Mutating a minibinder against an HPt domain

The starting design was a 75-residue minibinder that laid its four strands and their loops against a mostly helical face of an HPt domain-containing protein from an unclassified Reichenbachiella. Nothing was measured at the bench: the structures and all changes in binding were computed.

Target: MMNLNYFNTLFPNQPEIIETVIDLTISEFPQFKRDVKRCVKKVDKVGLKKLAHKWQYTAKILGINEVWNNLDAFRECEKLGERRIKQLTTSVITQLEVVVDKLHELRVSA

Starting design: MSDIIVVAVDERDGTIFILGESPANRERVRALKELFKRENARTSEEVARAVREKLPDVKVYEGPDGFLAFRFPRR

The predicted pose of the binder on its target:
């Protein structure tokens, strides 16, 4: 589940930086979903590895350990079967959908 | 905000990730990527130093774990 304590320690007293990360995560997530689904359909393991590598940093900054762990499996994506890839990517997308909904709520409340 | 760019440096292999591109920041992102390549910056310290020395009007915020933020002056 999302934990913003780490987020607050990254750049203390810099609310504009935090707000920027939130806005960019919200805005980039739809493209991430499209890219992941395209890579799964085409069995593009190199693309999945690259997407996972970048989004592990997003998962770390937002404190989503389960997403981070699921993405870490793609470091050796070439060893993963198609069923396992589908399970991991489905889990990541579902979990990030929940996170993005919460980020929308946070931006509206702020 | 278009004035702030967040970067993550994976020091294991020197990969530099820009955490979000938009049409509003595309030119600045390209300038940063070109600078990092020209300076052969591969660690967060090297990335921060490159920006401080070559783009002195940009504020550099160093975070833990390879995270950096750069605040550009308004145009």
């Amino acid at each position: 589940m999302m934990n913003l304590n780490y987020f607050n320690t990254l750049f203390p007293n810099q609310p504009e930086i935090i707000e920027t990360v939130i806005d960019l995560t919200i805005s980039e997530f739809p493209q991430f979903k499209r890219d992941v689904k395209r890579c799964v359909k085409k069995v593009d393991k190199v693309g999945l590895k690259k997407l996972a590598h970048k989004w592990q940093y997003t998962a770390k900054i937002l404190g989503i350990n389960e997403v981070w762990n699921n993405l870490d499996a793609f470091r050796e994506c070439e060893k993963l079967g198609e069923r396992r890839i589908k399970q991991l990517t489905t889990s990541v997308i579902t979990q990030l959908e929940v996170v993005v909904d919460k980020l929308h709520e946070l931006r509206v409340s702020a | 905000m278009s004035d702030i760019i967040v970067v993550a440096v994976d020091e294991r292999d020197g990969t530099i990730f820009i955490l979000g591109e938009s049409p509003a920041n595309r030119e600045r992102v390209r300038a940063l990527k070109e600078l990092f390549k020209r300076e052969n910056a591969r660690t967060s310290e090297e990335v921060a130093r490159a920006v401080r020395e070559k783009l002195p009007d940009v504020k550099v915020y160093e975070g833990p774990d390879g995270f950096l933020a750069f605040r550009f002056p308004r145009r």

The binder's Phe67 lay against the target's Tyr6, Leu10, Phe11, Tyr57 and Ile61, and its Ile4 against Glu16, Ile17 and Thr20. Binder Asp10 hydrogen-bonded to the target's His53 and Tyr57, while the backbone of binder Gly20 and Glu21 bonded to target Glu28. Each variant was built on and compared with the best design so far, called the reference.

1. The Arg71→Lys mutation was predicted to spare affinity for the target. On the binder's fourth strand, arginine had formed a salt bridge with the target's Glu16, and lysine formed it too, so either positive side chain seemed to serve. The starting design remained the reference.

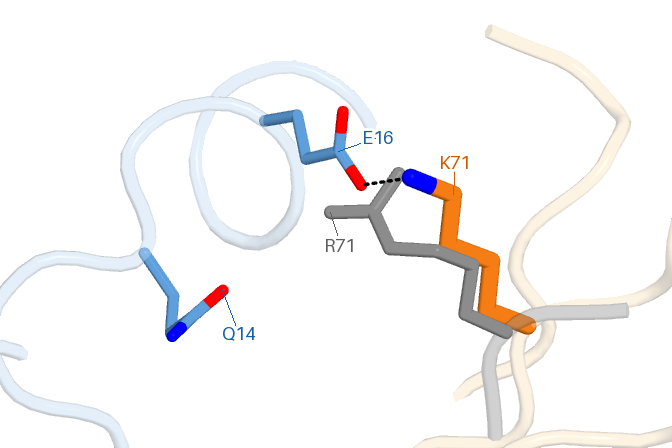
Arg71→Lys near the target's Gln14 and Glu16, with the old side chain in gray, the new one in orange and target residues in blue. Throughout, dashed lines are the polar contacts of just the one model drawn; the text counts only contacts that most of the models share.

2. Engineered into the reference, Leu19→Tyr preserved predicted binding. This loop residue left the target's Tyr57 to lie against Lys54 and hydrogen-bond to its backbone. Binder Ser2 gained a bond to target Thr20, but binder Glu21 lost its bond to Glu28. The gains and losses may have cancelled, and leucine stayed.

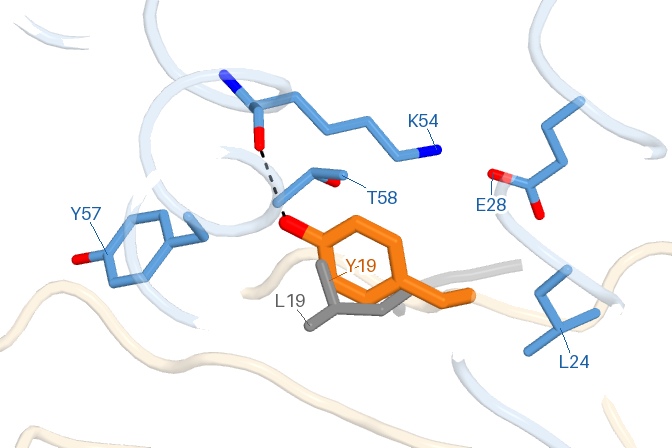
Leu19→Tyr with the target's Leu24, Glu28, Lys54, Tyr57 and Thr58.

3. Following Asp65→Gln, the target was expected to be bound about as well as by the reference. In this loop, glutamine kept aspartate's hydrogen bond to the target's Tyr6 and its contact with Lys60, although binder Phe67 slipped off Tyr6. The negative charge looked dispensable here, but the mutation was not kept.

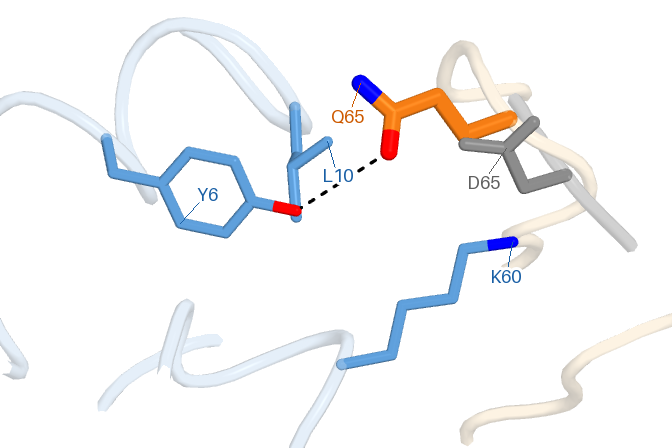
Asp65→Gln with the target's Tyr6, Leu10 and Lys60.

4. In this binder, Met1→Ser boosted predicted binding. The N-terminal methionine had only grazed the target's Glu16, Glu19 and Thr20, whereas serine made a backbone hydrogen bond to Thr20. A small side chain probably let the chain end settle closer. Although binder Gly20 lost its bond to target Glu28 and binder Asp65 left Lys60, this variant became the reference.

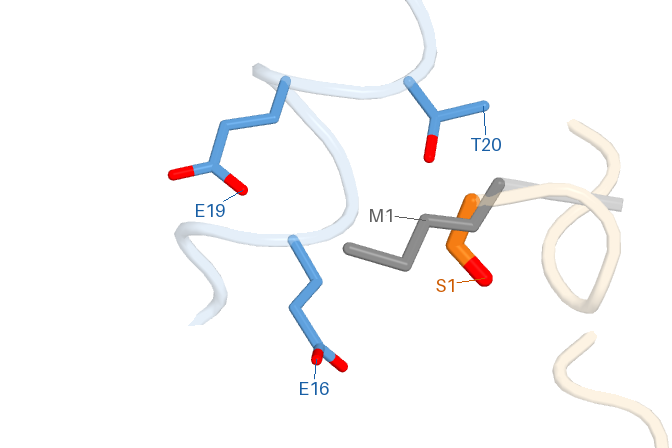
Met1→Ser with the target's Glu16, Glu19 and Thr20.

5. The Phe17→Trp mutation left computed affinity essentially unchanged. On the second strand, both rings rested against the target's His53, Lys54 and Tyr57. The larger ring found no new partner, and phenylalanine stayed.

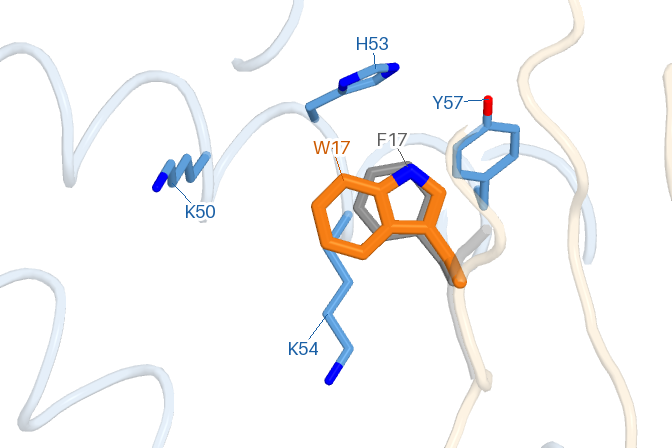
Phe17→Trp with the target's Lys50, His53, Lys54 and Tyr57.

6. Introduced into the reference, Tyr61→Arg loosened predicted binding. From the third strand, tyrosine had covered the target's Phe11, Gln14 and Ile17, while arginine reached only Phe11. A flexible, charged chain was presumably a poor substitute for a broad ring on this largely nonpolar patch. Binder Asp65 regained contact with target Lys60, but the variant was dropped.

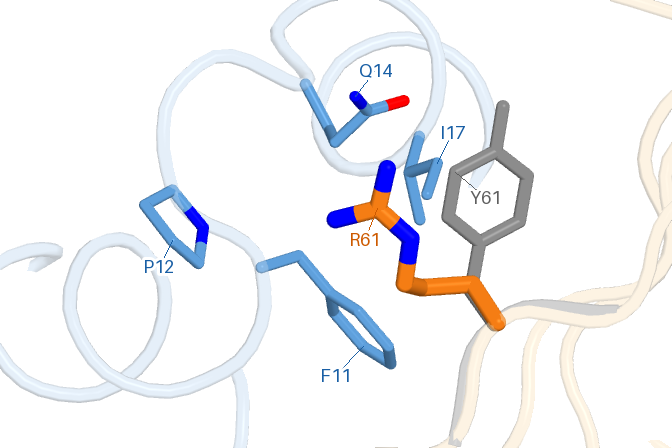
Tyr61→Arg with the target's Phe11, Pro12, Gln14 and Ile17.

7. Following Phe17→Gln, Ser22→Phe and Gly63→Thr together, the target was predicted to be bound better than by the reference. Gln17 held the target's Lys54 and Tyr57 but gave up His53. Loop residue 22 went from brushing target Leu24 to brushing Thr20. In another loop, Thr63 settled against the target's Leu10 and Phe11, which glycine had scarcely reached. Binder Asp65 also leaned onto target Tyr6, while binder Pro64 left Leu10. No single mutation could be credited, and all three entered the reference.

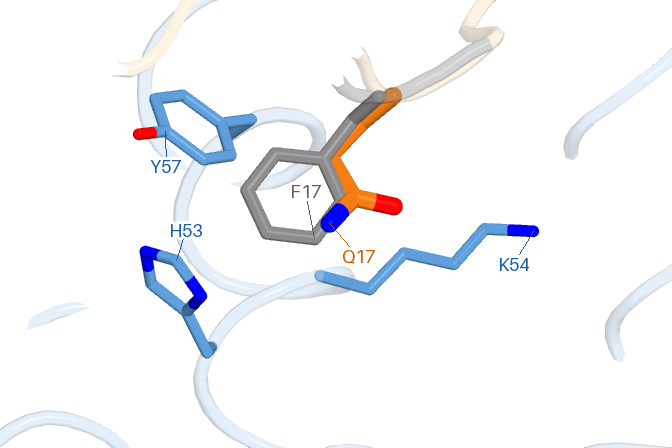
Phe17→Gln with the target's His53, Lys54 and Tyr57.

8. In this binder, Pro64→Tyr strengthened modelled binding. Proline by now had no lasting contact from its loop. Tyrosine lay against the target's Thr9 and Leu10 and hydrogen-bonded to Thr9, plausibly because a ring with a hydroxyl suits such a mixed surface. Binder Phe22 settled onto target Thr20 and binder Asp65 formed a salt bridge with Lys60, while binder Leu19 drew back from Tyr57. This became the reference.

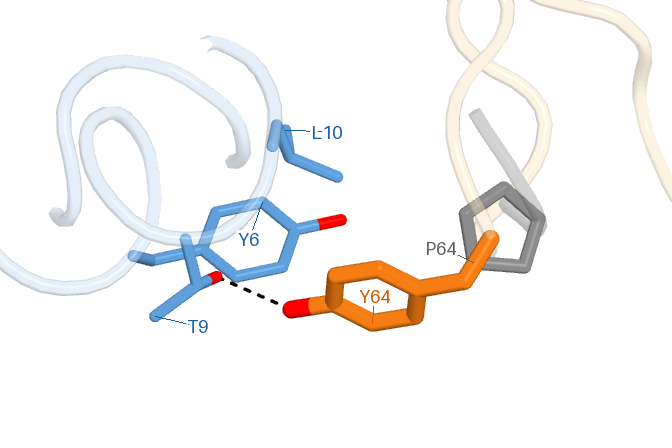
Pro64→Tyr with the target's Tyr6, Thr9 and Leu10.

9. The Gly20→Val mutation severely compromised predicted affinity. Glycine had only skimmed the target's Leu24 and Glu28, yet with valine the binder could not be placed reliably. The loop may need glycine's backbone freedom, or lack room for a side chain. Glycine stayed.

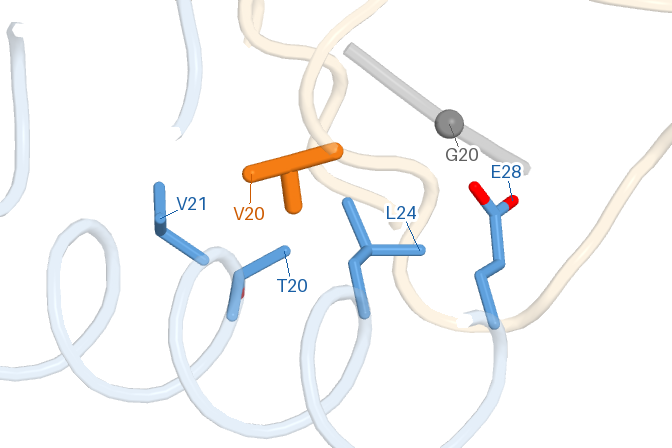
Gly20→Val, overlaid on the earlier design's pose, with the target's Thr20, Val21, Leu24 and Glu28.

10. Built into the reference, Phe22→Trp weakened computed binding. Phenylalanine had nestled against the target's Thr20, Asp23 and Leu24, but tryptophan merely grazed Thr20. Binder Ser1 also lost its bonds to Thr20 and to Glu16, a partner it had since acquired. The bulkier ring apparently did not fit, and gains at binder Val6, Leu19 and Arg71 did not compensate. The variant was set aside.

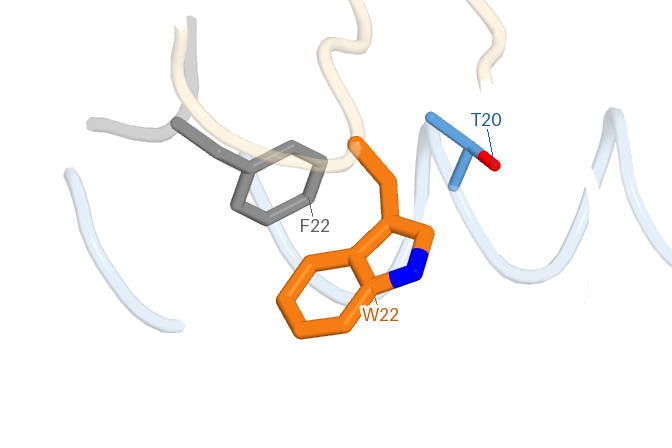
Phe22→Trp beside the target's Thr20, with the old binder overlaid on the new pose.

11. Following Thr63→Tyr, the target was expected to be bound far worse than by the reference. Threonine had fitted against the target's Leu10 and Phe11, whereas tyrosine made no stable contact, suggesting too little room for a ring. Binder Ser1 lost target Glu16 and binder Phe22 lost Thr20, though binder Leu19 returned to Tyr57. Threonine stayed.

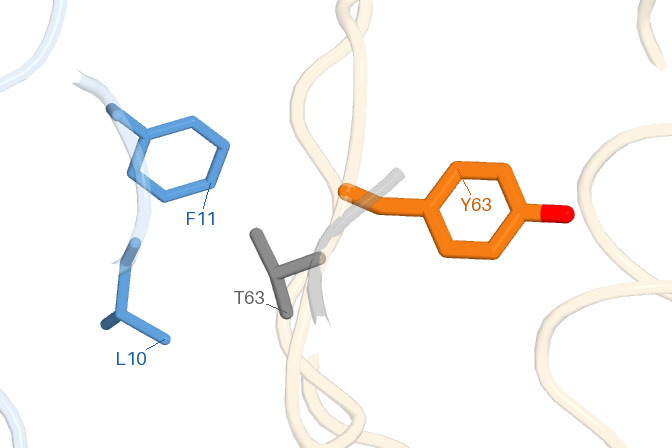
Thr63→Tyr with the target's Leu10 and Phe11.

12. In this binder, Gly20→Met, Thr63→Ile and Arg71→Lys together sharply reduced predicted binding. No dependable pose emerged to compare with the old contacts, including Thr63 on target Leu10 and Phe11 and the Arg71 bridge to target Glu16. Lysine had been tolerated alone and replacing Gly20 had not, so methionine was a suspect, but isoleucine could not be cleared. None was kept.

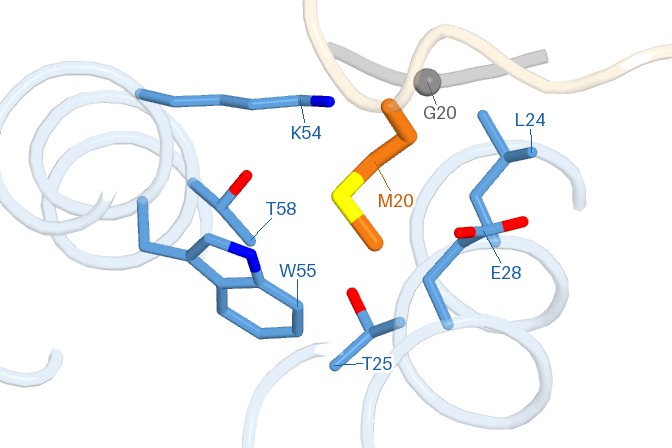
Gly20→Met with the target's Leu24, Thr25, Glu28, Lys54, Trp55 and Thr58.

13. The Gln17→Asp mutation was predicted to leave affinity much as it was. Aspartate kept glutamine's contacts with the target's Lys54 and Tyr57 and added a hydrogen bond to His53, while binder Val6 met target Val21. An exposed hydrogen bond competes with water, which may explain the lack of benefit. Glutamine stayed.

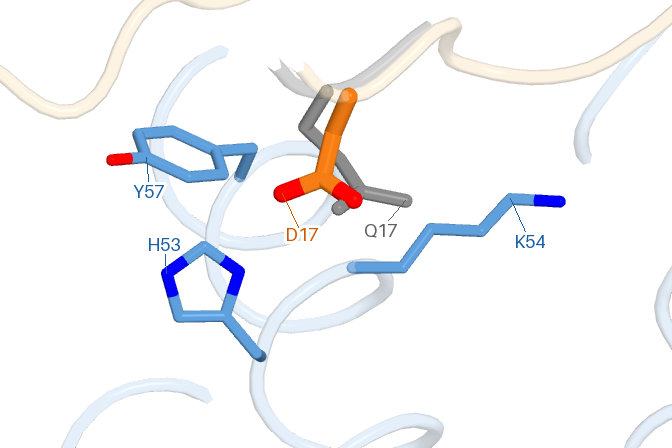
Gln17→Asp with the target's His53, Lys54 and Tyr57.

14. Engineered into the reference, Tyr64→Val greatly loosened predicted binding. Tyrosine had engaged the target's Thr9 and Leu10, and with valine no trustworthy pose was found. Losing those contacts could not be the whole story, since proline had managed without them. Branched valine may also have strained the loop. Tyrosine was retained.

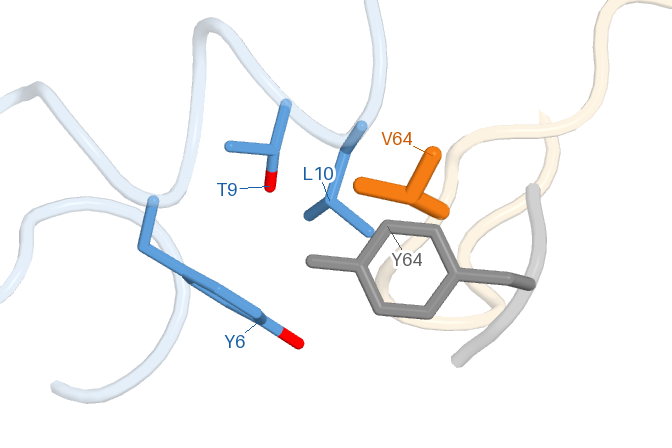
Tyr64→Val, overlaid on the earlier design's pose, with the target's Tyr6, Thr9 and Leu10.

15. Following Leu19→Phe, the target was predicted to be bound worse than by the reference. Phenylalanine pressed against the target's Tyr57, Thr58 and Ile61, which leucine had touched only lightly. However, binder Ser1 lost its bond to Glu16, binder Glu21 its bond to Glu28, and binder Phe22 its contact with Thr20. As with tyrosine earlier, a ring here seemed to trade local contact for the Glu28 bond. Leucine stayed.

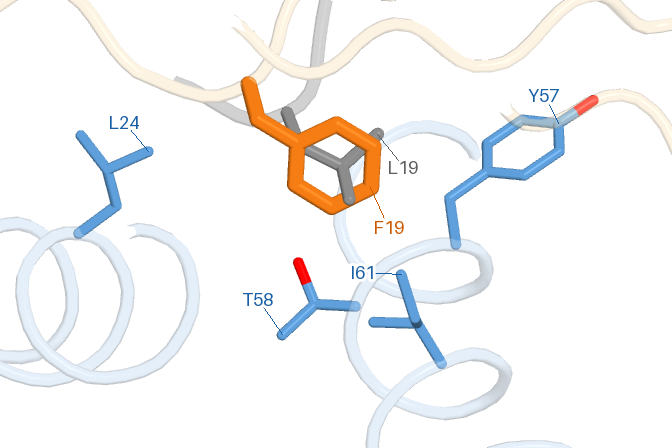
Leu19→Phe with the target's Leu24, Tyr57, Thr58 and Ile61.

16. In this binder, Ser1→Met reduced predicted binding. Serine had bonded to the target's Glu16 and Thr20, while methionine only brushed Glu16. Binder Glu21 let go of target Glu28, and binder Phe22 of Thr20 and Asp23, despite gains at binder Val6, Leu19 and Arg71. This reversal supported the case for a small, polar N-terminal residue, and serine stayed.

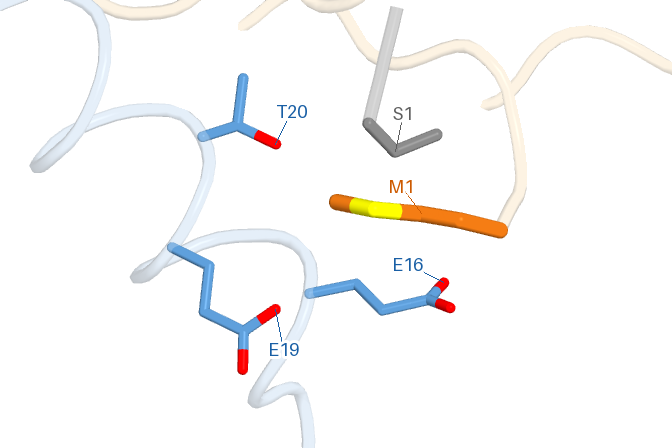
Ser1→Met near the target's Glu16, Glu19 and Thr20, with the old binder overlaid on the new pose.

The best design overall was variant 8, carrying Met1→Ser, Phe17→Gln, Ser22→Phe, Gly63→Thr and Pro64→Tyr. It was predicted to bind far better than the start, with a confidently modelled interface.

Final design: SSDIIVVAVDERDGTIQILGEFPANRERVRALKELFKRENARTSEEVARAVREKLPDVKVYETYDGFLAFRFPRR

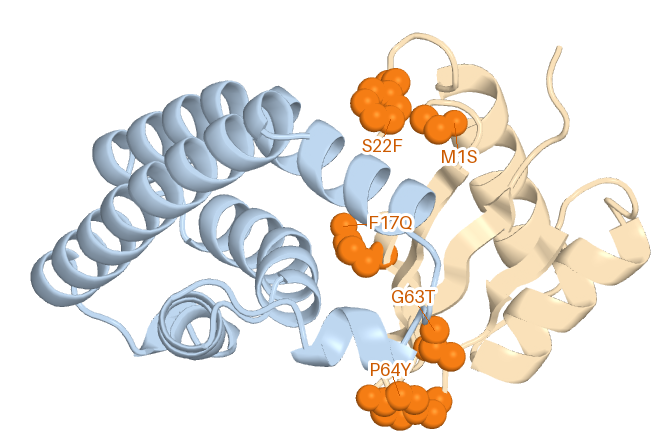
The final complex, with the target in pale blue, the binder in pale orange and side chains that differ from the start as orange spheres.

The predictions favored a binder that covered the target's Thr9, Leu10, Phe11 and Ile17 with well-fitted side chains: an aromatic ring at binder position 61, compact threonine at 63 and tyrosine at 64. Along the target's Glu16 to Glu28 stretch, they favored serine at binder position 1, phenylalanine over tryptophan at 22, and glycine at 20, next to the backbone bond from Glu21. Binder Ile4, Ala8, Asp10, Phe67 and Ala69 also carried the interface but were never varied, nor was Arg12, which sat near the like charge of target Arg75.

There was more freedom at binder position 17, where both aromatic and polar residues appeared, at 65, which accepted either hydrogen-bonding residue tried, and at 71, which took either positive one. The predictions argued against methionine at 1, replacing Gly20, arginine at 61, a bulky ring at 63 and valine at 64. They also argued against chasing contacts with a ring at 19, where a closer local fit came with losses elsewhere.